Nanobody replacements at the surface of bacterial AlkB

The starting design was a nanobody modelled against the bacterial alpha-ketoglutarate-dependent dioxygenase AlkB, with each chain numbered sequentially.

Target: MPLTPIPLPAADLLLDPEFLPLPKAAELLTELTATIPWQHEAIRLFGRDVLQPRLTAWHGDAGATYRYSGLQLTPQPWTLALQQLRRHVEAVTGAAFNSVLLNLYRTGQDSMGWHADNEPELGPTPVIASVSLGATRSFRLRPRNPLLTPHPPLSLALTSGSLLVMRGLTQQHWLHSLPKTARVQEPRLNLTFRWVTS

Starting design: QVQLQESGGGLVQPGGSLTLSCAASGYTDNIFIMGWFRQAPGKENEGVAAIKVADGSTTYADSVKGRFTISRDNAKDTVYLRMNSLKPEDTAIYYCASIVESPAFGKWAIYWGQGTQVTVSS

This is the structural model for those sequences.
Amino acid sequence: MPLTPIPLPAADLLLDPEFLPLPKAAELLTELTATIPWQHEAIRLFGRDVLQPRLTAWHGDAGATYRYSGLQLTPQPWTLALQQLRRHVEAVTGAAFNSVLLNLYRTGQDSMGWHADNEPELGPTPVIASVSLGATRSFRLRPRNPLLTPHPPLSLALTSGSLLVMRGLTQQHWLHSLPKTARVQEPRLNLTFRWVTS
Amino acid sequence: QVQLQESGGGLVQPGGSLTLSCAASGYTDNIFIMGWFRQAPGKENEGVAAIKVADGSTTYADSVKGRFTISRDNAKDTVYLRMNSLKPEDTAIYYCASIVESPAFGKWAIYWGQGTQVTVSS
């Protein structure tokens, strides 16, 4: 199944809703949920911890380092499963990736707010490859500046085994989010492959 | 990076009012929470009020509930702290903060303003 363009102004989005067969996606979800060293990031406010509304893990090449709040962060090593998935994503996209961020949304109460993947370490035109496993969640997109890129917000249903690729100037002109929903009880795992420059 | 610019501090009498403002600029797209913290002399930094960007929900320290109101102007990436019924114990340097998600690396970051002095004294 080839990656198919989603036509949006000032963006370069491609989607393959059948990148992984459903049995393979289910197996990978079970394996990764059980084996990945999940973190639940917190920040201290008002005398208590405020937790990110999701679990995370960051894997990649040892040289894919990132400087954050005065600390240099190093990803966990690739696992066999993540290496195999990475190579499949590289073959389909024709891009190279040295890192993957895993986001586990345990239920519909987990979420990610409006953002862009625009950290300087990703460069000005990053290729972002996102694999979805498990529950279907609504992926929302809106223009960063509707006066410059007039388009209404839209939603994509990211189903299990789908691959979304964002490239070109997408992160400069569009924001995306994964809103909370009461309708979903089952977990969604997202794997986002990126090239991090050091 | 997010840059934060506070204004509106000053000297006020007990029972008086002030409104602080904080304008965010730079890479503001990933801001999750904006809020106000304060540090009185010889004390630790404490949270005062916060607002979530996504839904506008607010949180307040117990010591300021009913007296302080945080609000946000989405069009200008600006938050306000309206402080009423000020007391001498509200004397502090007030810092604006933004909590930013790092979607590439799964980490939180806090960016701080320079602070603005509020003095409540006769």

CDR3 supplied most of the interface, running from the target's I43 and L45 across its aromatic W58, Y66 and Y68 to its charged E119 and R194. CDR1 lay near target H115 and R144, while CDR2 and the framework covered target L45 and F46. The structures were modelled and each outcome was predicted from them, so nothing here was measured. Every mutant was compared with the working design, meaning the best one up to that point.

1. The CDR3 replacement F105W left predicted binding about the same. Both rings lay against target W58, Y66 and V196, and the indole gave up contact with target E119 while donating a hydrogen bond to Y66. The binder's N30, S102 and P103 lost hydrogen bonds, which may have offset the new one. The starting design remained the working design.

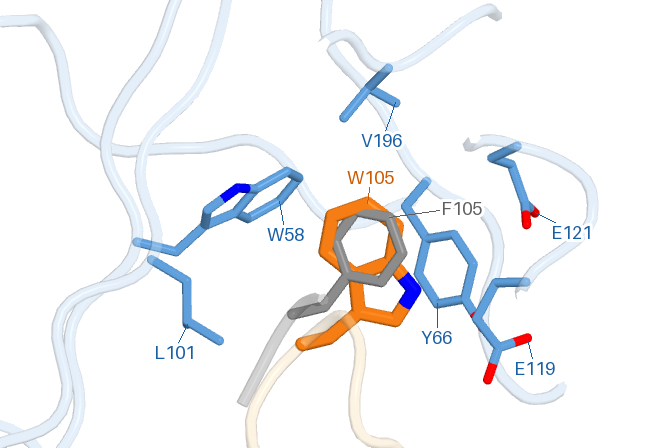
F105W near target W58, Y66, E119 and V196, with the old side chain in gray, the new one in orange and target residues in blue. Only one of the repeated predictions is pictured each time, with dashes for its possible hydrogen bonds; a bond that most other predictions lack is treated as absent in the text.

2. D29W, in CDR1, made no clear difference to the prediction. The aspartate had formed a salt bridge with target R144 and touched L175, whereas tryptophan rested against both and reached H115. Broader surface contact seemed to compensate for the missing charge pair, and D29 was retained.

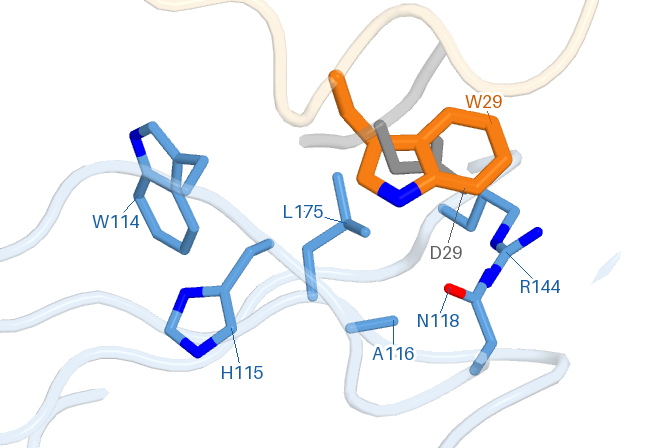
D29W beside target H115, R144 and L175.

3. The CDR1 mutant N30Q came out level with the working design. Glutamine stayed against target H115, but its longer side chain did not reproduce asparagine's hydrogen bond to the backbone of target A116. That bond apparently mattered little by itself, and N30 stayed.

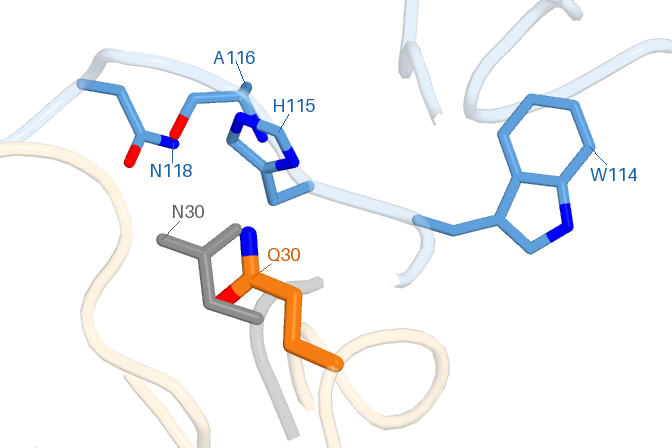
N30Q with target H115 and A116.

4. E101A, in CDR3, was predicted to impair binding and was dropped. Glutamate had formed a salt bridge with target R54, while alanine only grazed Q52 and R54. The binder's N30, P103 and A104 also lost hydrogen bonds. The cost could have come from removing the charge, from leaving the space beside R54 unfilled, or from both.

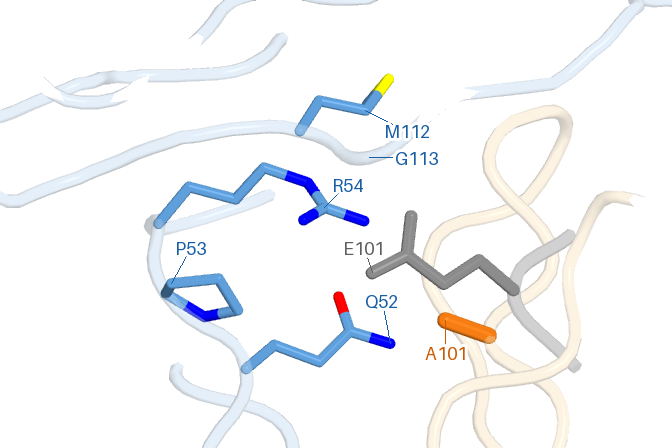
E101A near target Q52 and R54.

5. The CDR3 replacement P103A was predicted to improve binding and became the working design. Alanine preserved proline's contact with target H115 and its backbone hydrogen bond to R194, and it added a backbone hydrogen bond to target E119. Proline has no amide hydrogen to donate, so freeing that group beside an acidic residue was a plausible source of the gain. The rest of the loop may have contributed, as binder E101 and G106 formed hydrogen bonds to target Q52 and binder W108 reached target V50.

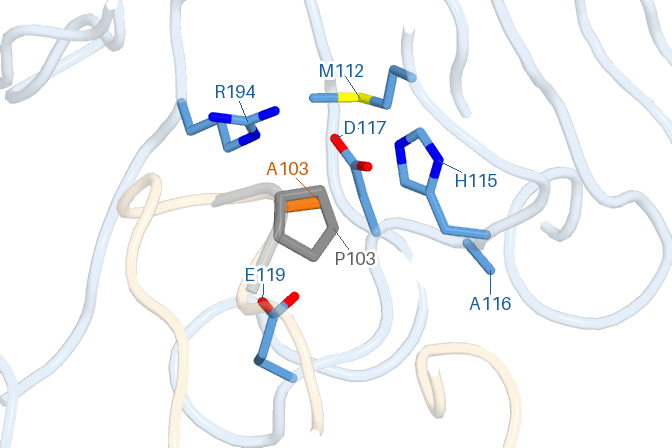
P103A among target H115, E119 and R194.

6. Y111L, at the end of CDR3, had a neutral predicted effect. Tyrosine had made no consistent contact with the target, and leucine merely brushed target S69. The position seemed too peripheral for this exchange to matter, and Y111 was kept.

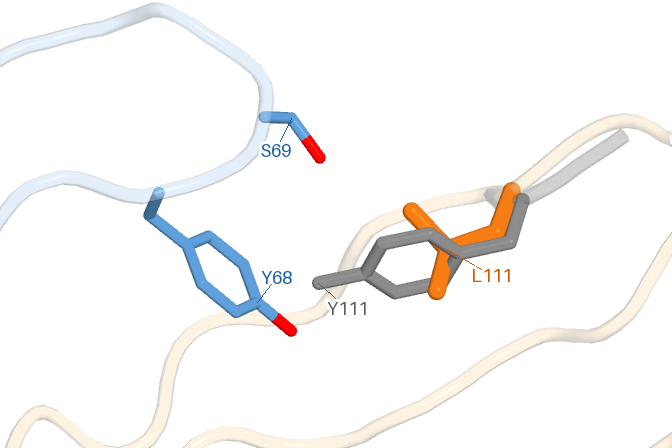
Y111L near target Y68 and S69.

7. With K107R in CDR3, predicted binding was essentially unchanged. Arginine maintained lysine's salt bridge to target E41 and its contact with Y68, and it also lay against L73. Both residues offer a positive tip on a long aliphatic stem, which probably made them interchangeable here. Lysine stayed in place.

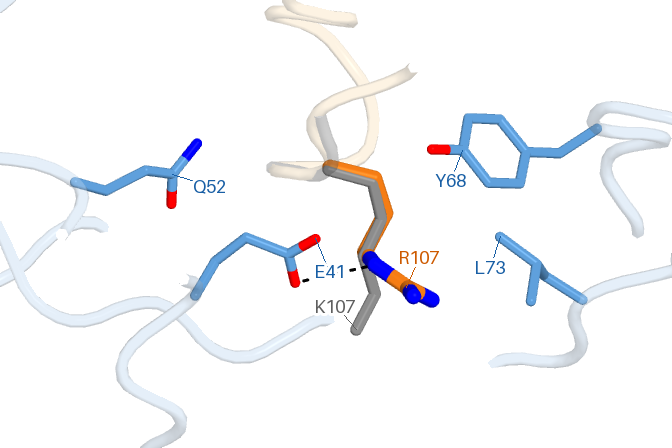
K107R beside target E41, Y68 and L73.

8. The CDR3 mutant A104D was a poorer predicted binder and was set aside. Alanine had nestled against target L122 and R194, with its backbone hydrogen-bonded to E119 and R194. Aspartate gained a salt bridge with R194, but it lost the L122 contact and brought its negative charge close to target D117 and E119. Repulsion from these acids, together with the cost of taking a carboxylate out of water, likely outweighed the new charge pair.

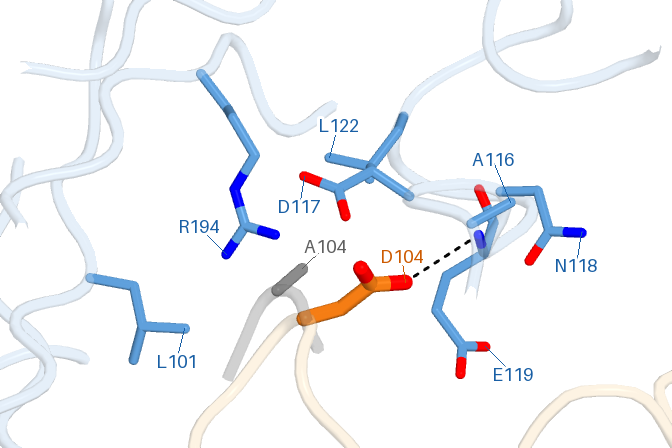
A104D among target D117, E119, L122 and R194.

9. K107E came out behind in the prediction and was not adopted. Glutamate still lay along target Y68 and also touched L73, but the salt bridge to target E41 gave way to a close approach of like charges. With the rest of the interface unchanged, repulsion was the simplest explanation.

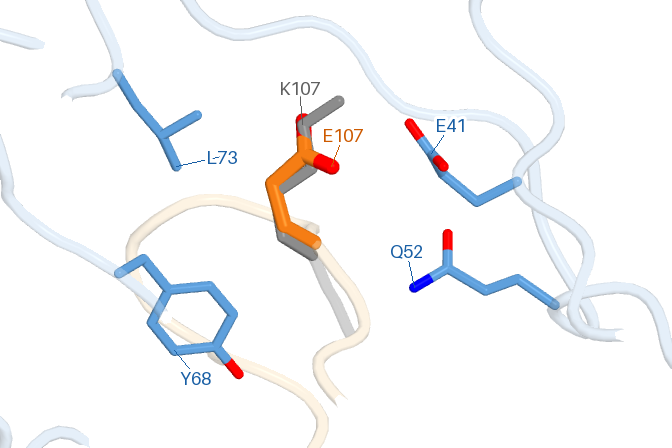
K107E with target E41, Y68 and L73.

10. K107L produced neither a predicted gain nor a loss, so K107 remained. Leucine gave up the salt bridge to target E41 and the contact with Y68, resting on target Y66 instead. The backbone of binder I110 gained a hydrogen bond to target Y68, while that of G106 lost its bond to Q52. Taken with the arginine and glutamate mutants, this suggested that avoiding a negative charge mattered more than supplying a positive one.

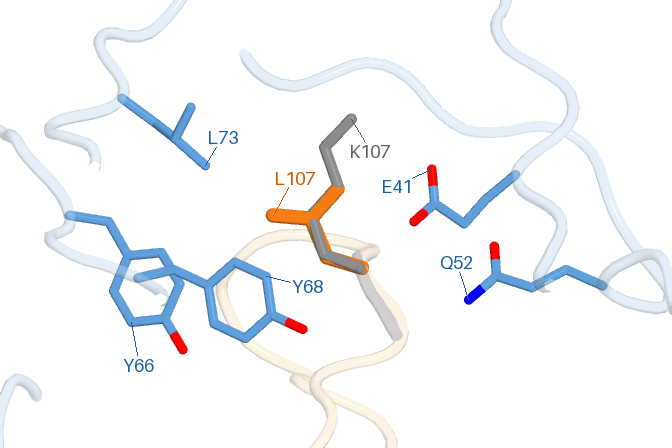
K107L near target E41, Y66 and Y68.

11. G106R, in CDR3, was predicted to diminish binding and was discarded. The backbone hydrogen bond to target Q52 survived, and the new side chain extended to target L101, M112 and H115, hydrogen-bonding to H115 and forming a salt bridge with D117. It also approached the positive charge of target R194. Repulsion or the strain of fitting a side chain where glycine had none may have outweighed the added contacts.

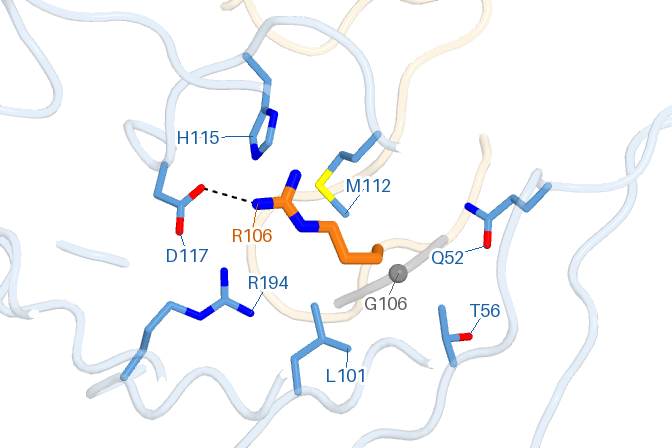
G106R among target Q52, M112, H115, D117 and R194.

12. The CDR1 replacement F32Y left the prediction where it was. Phenylalanine had no lasting contact with the target, and tyrosine only skimmed target P53. The added hydroxyl found no hydrogen-bonding partner on the target, and F32 was retained.

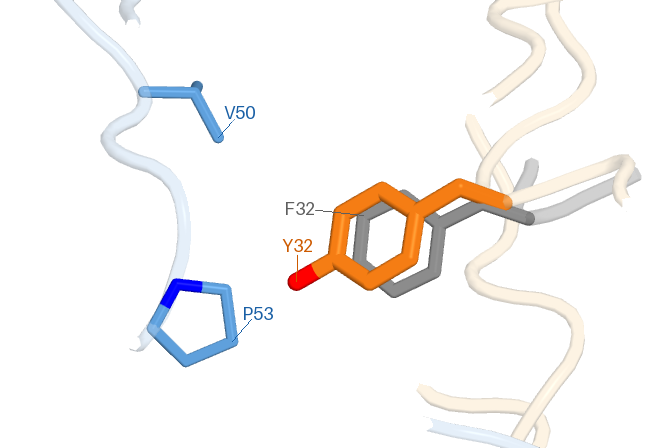
F32Y near target V50 and P53.

13. E101Q was about as good a predicted binder as the working design, which kept E101. Glutamate's salt bridge to target R54 and hydrogen bond to Q52 were replaced by a neutral hydrogen bond to R54. Since glutamine was tolerated where alanine had not been, reaching R54 appeared more important than carrying a charge.

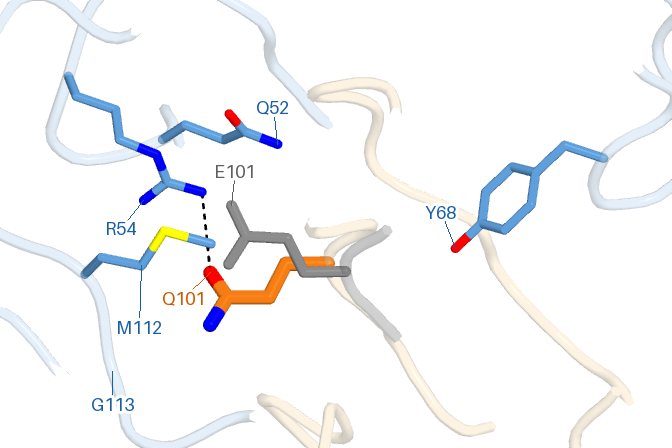
E101Q beside target Q52 and R54.

14. E101W also drew level in the prediction and was not carried forward. Tryptophan lost the polar links to target Q52 and R54, but spread across both residues and on to T56 and M112. Elsewhere, binder W108 lost contact with target V50 and L51. The mutants at this position together suggested that a sizeable side chain could serve through either polar bonding or surface contact.

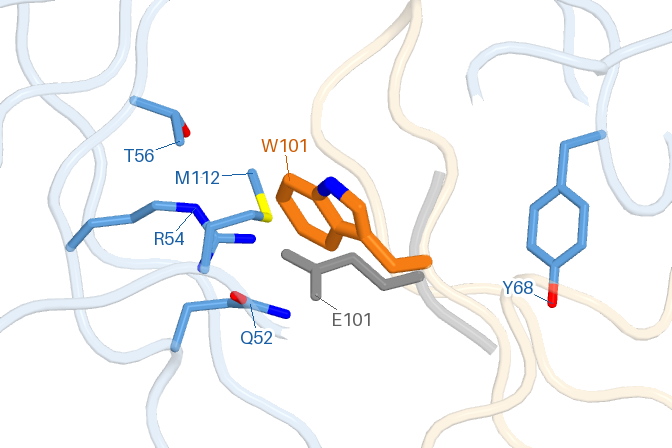
E101W with target Q52, R54, T56 and M112.

15. G106V was a predicted loss, and glycine stayed. Valine touched target T56, but the backbone hydrogen bond to target Q52 disappeared, as did hydrogen bonds from binder D29 and N30. Arginine had preserved the Q52 bond and still fallen behind, so that bond could not explain both results. More likely, the loop needed glycine's small size or its freedom of backbone angles.

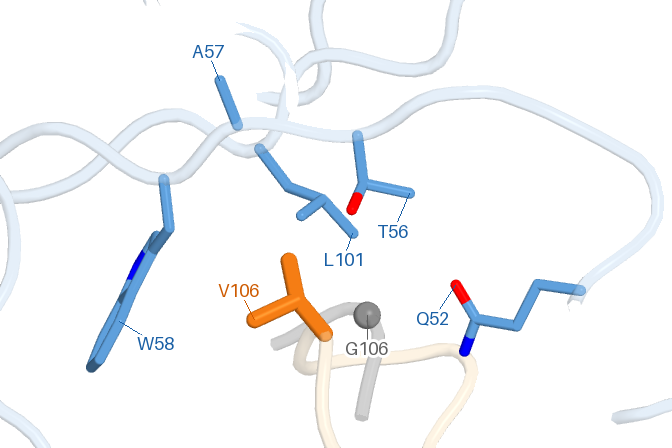
G106V near target Q52, T56 and W58.

16. F105W, now made in the design carrying P103A, was predicted to impair binding and was left out. The indole kept phenylalanine's contacts with target W58, Y66 and V196 and added E119 and L122, but it lacked the hydrogen bond to Y66 seen earlier. In CDR1, D29 lost its hydrogen bond to target N118, and N30 lost its hold on target H115 and A116. The larger ring may have shifted the binder, though the contacts did not establish why this background tolerated it less well.

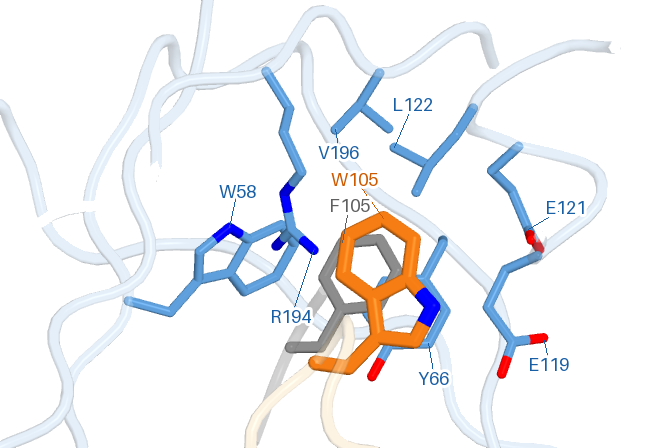
F105W among target W58, Y66, E119, L122 and V196.

17. S102L, in CDR3, was predicted to boost binding and joined P103A in the working design. Serine had hydrogen-bonded to target E119, whereas leucine lay against the rings of target Y66 and Y68. Covering these aromatic surfaces with a hydrophobic side chain was probably worth more than the serine bond. The gain came despite the loss of backbone hydrogen bonds from binder A103 to target R194 and from binder G106 to target Q52.

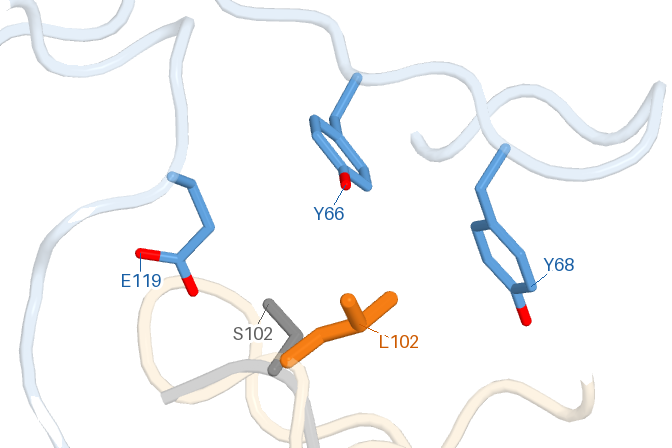
S102L beside target Y66, Y68 and E119.

18. F105Y had no appreciable effect on predicted binding, so F105 was kept. Tyrosine held the same contacts with target W58, Y66, L73 and V196 and added a hydrogen bond to E121. The backbone of binder A104 lost its hydrogen bond to target R194, which may have cancelled that addition.

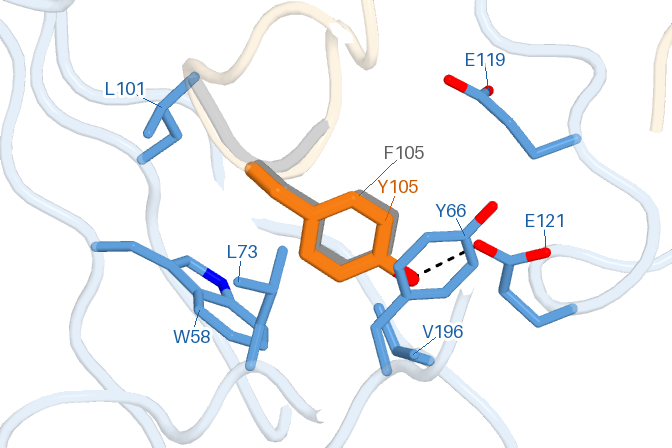
F105Y with target W58, Y66, L73, E121 and V196.

The best design overall carried S102L and P103A. It was a far better predicted binder than the starting design, although its interface was modelled with only moderate confidence.

Final design: QVQLQESGGGLVQPGGSLTLSCAASGYTDNIFIMGWFRQAPGKENEGVAAIKVADGSTTYADSVKGRFTISRDNAKDTVYLRMNSLKPEDTAIYYCASIVELAAFGKWAIYWGQGTQVTVSS

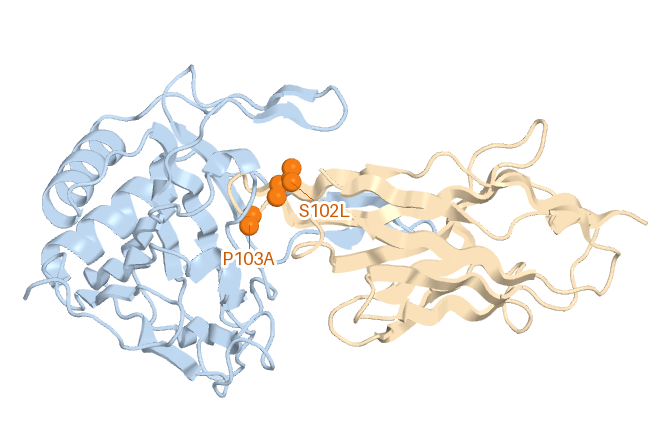
The whole final complex, with the target in pale blue, the binder in pale orange and the side chains that differ from the start as orange spheres.

Against this target, the predictions favored an interface carried by CDR3. They preferred a hydrophobic leucine at binder position 102, over target Y66 and Y68, followed by alanines at 103 and 104 whose backbone could hydrogen-bond to target E119 and R194. Position 105 suited phenylalanine or tyrosine against target W58, Y66 and V196, and 106 did best as glycine. Position 101 called for a side chain large enough to reach target R54, charged or not, while 107 accepted lysine, arginine or leucine. Binder I99 and W108 on the hydrophobic patch around target I43, A109 on target Y68, and A50 and T59 on target F46 also supported the modelled interface, but were never varied. The replacements at 29, 30, 32 and 111 made little difference.

The predictions disfavored acidic side chains at binder positions 104 and 107, next to the target's own acids, as well as alanine at 101, proline at 103, arginine or valine at 106, and tryptophan at 105 once A103 was present. Extra contacts, even a new salt bridge, brought no predicted gain where they came with a nearby like charge or a side chain that seemed too large for the loop.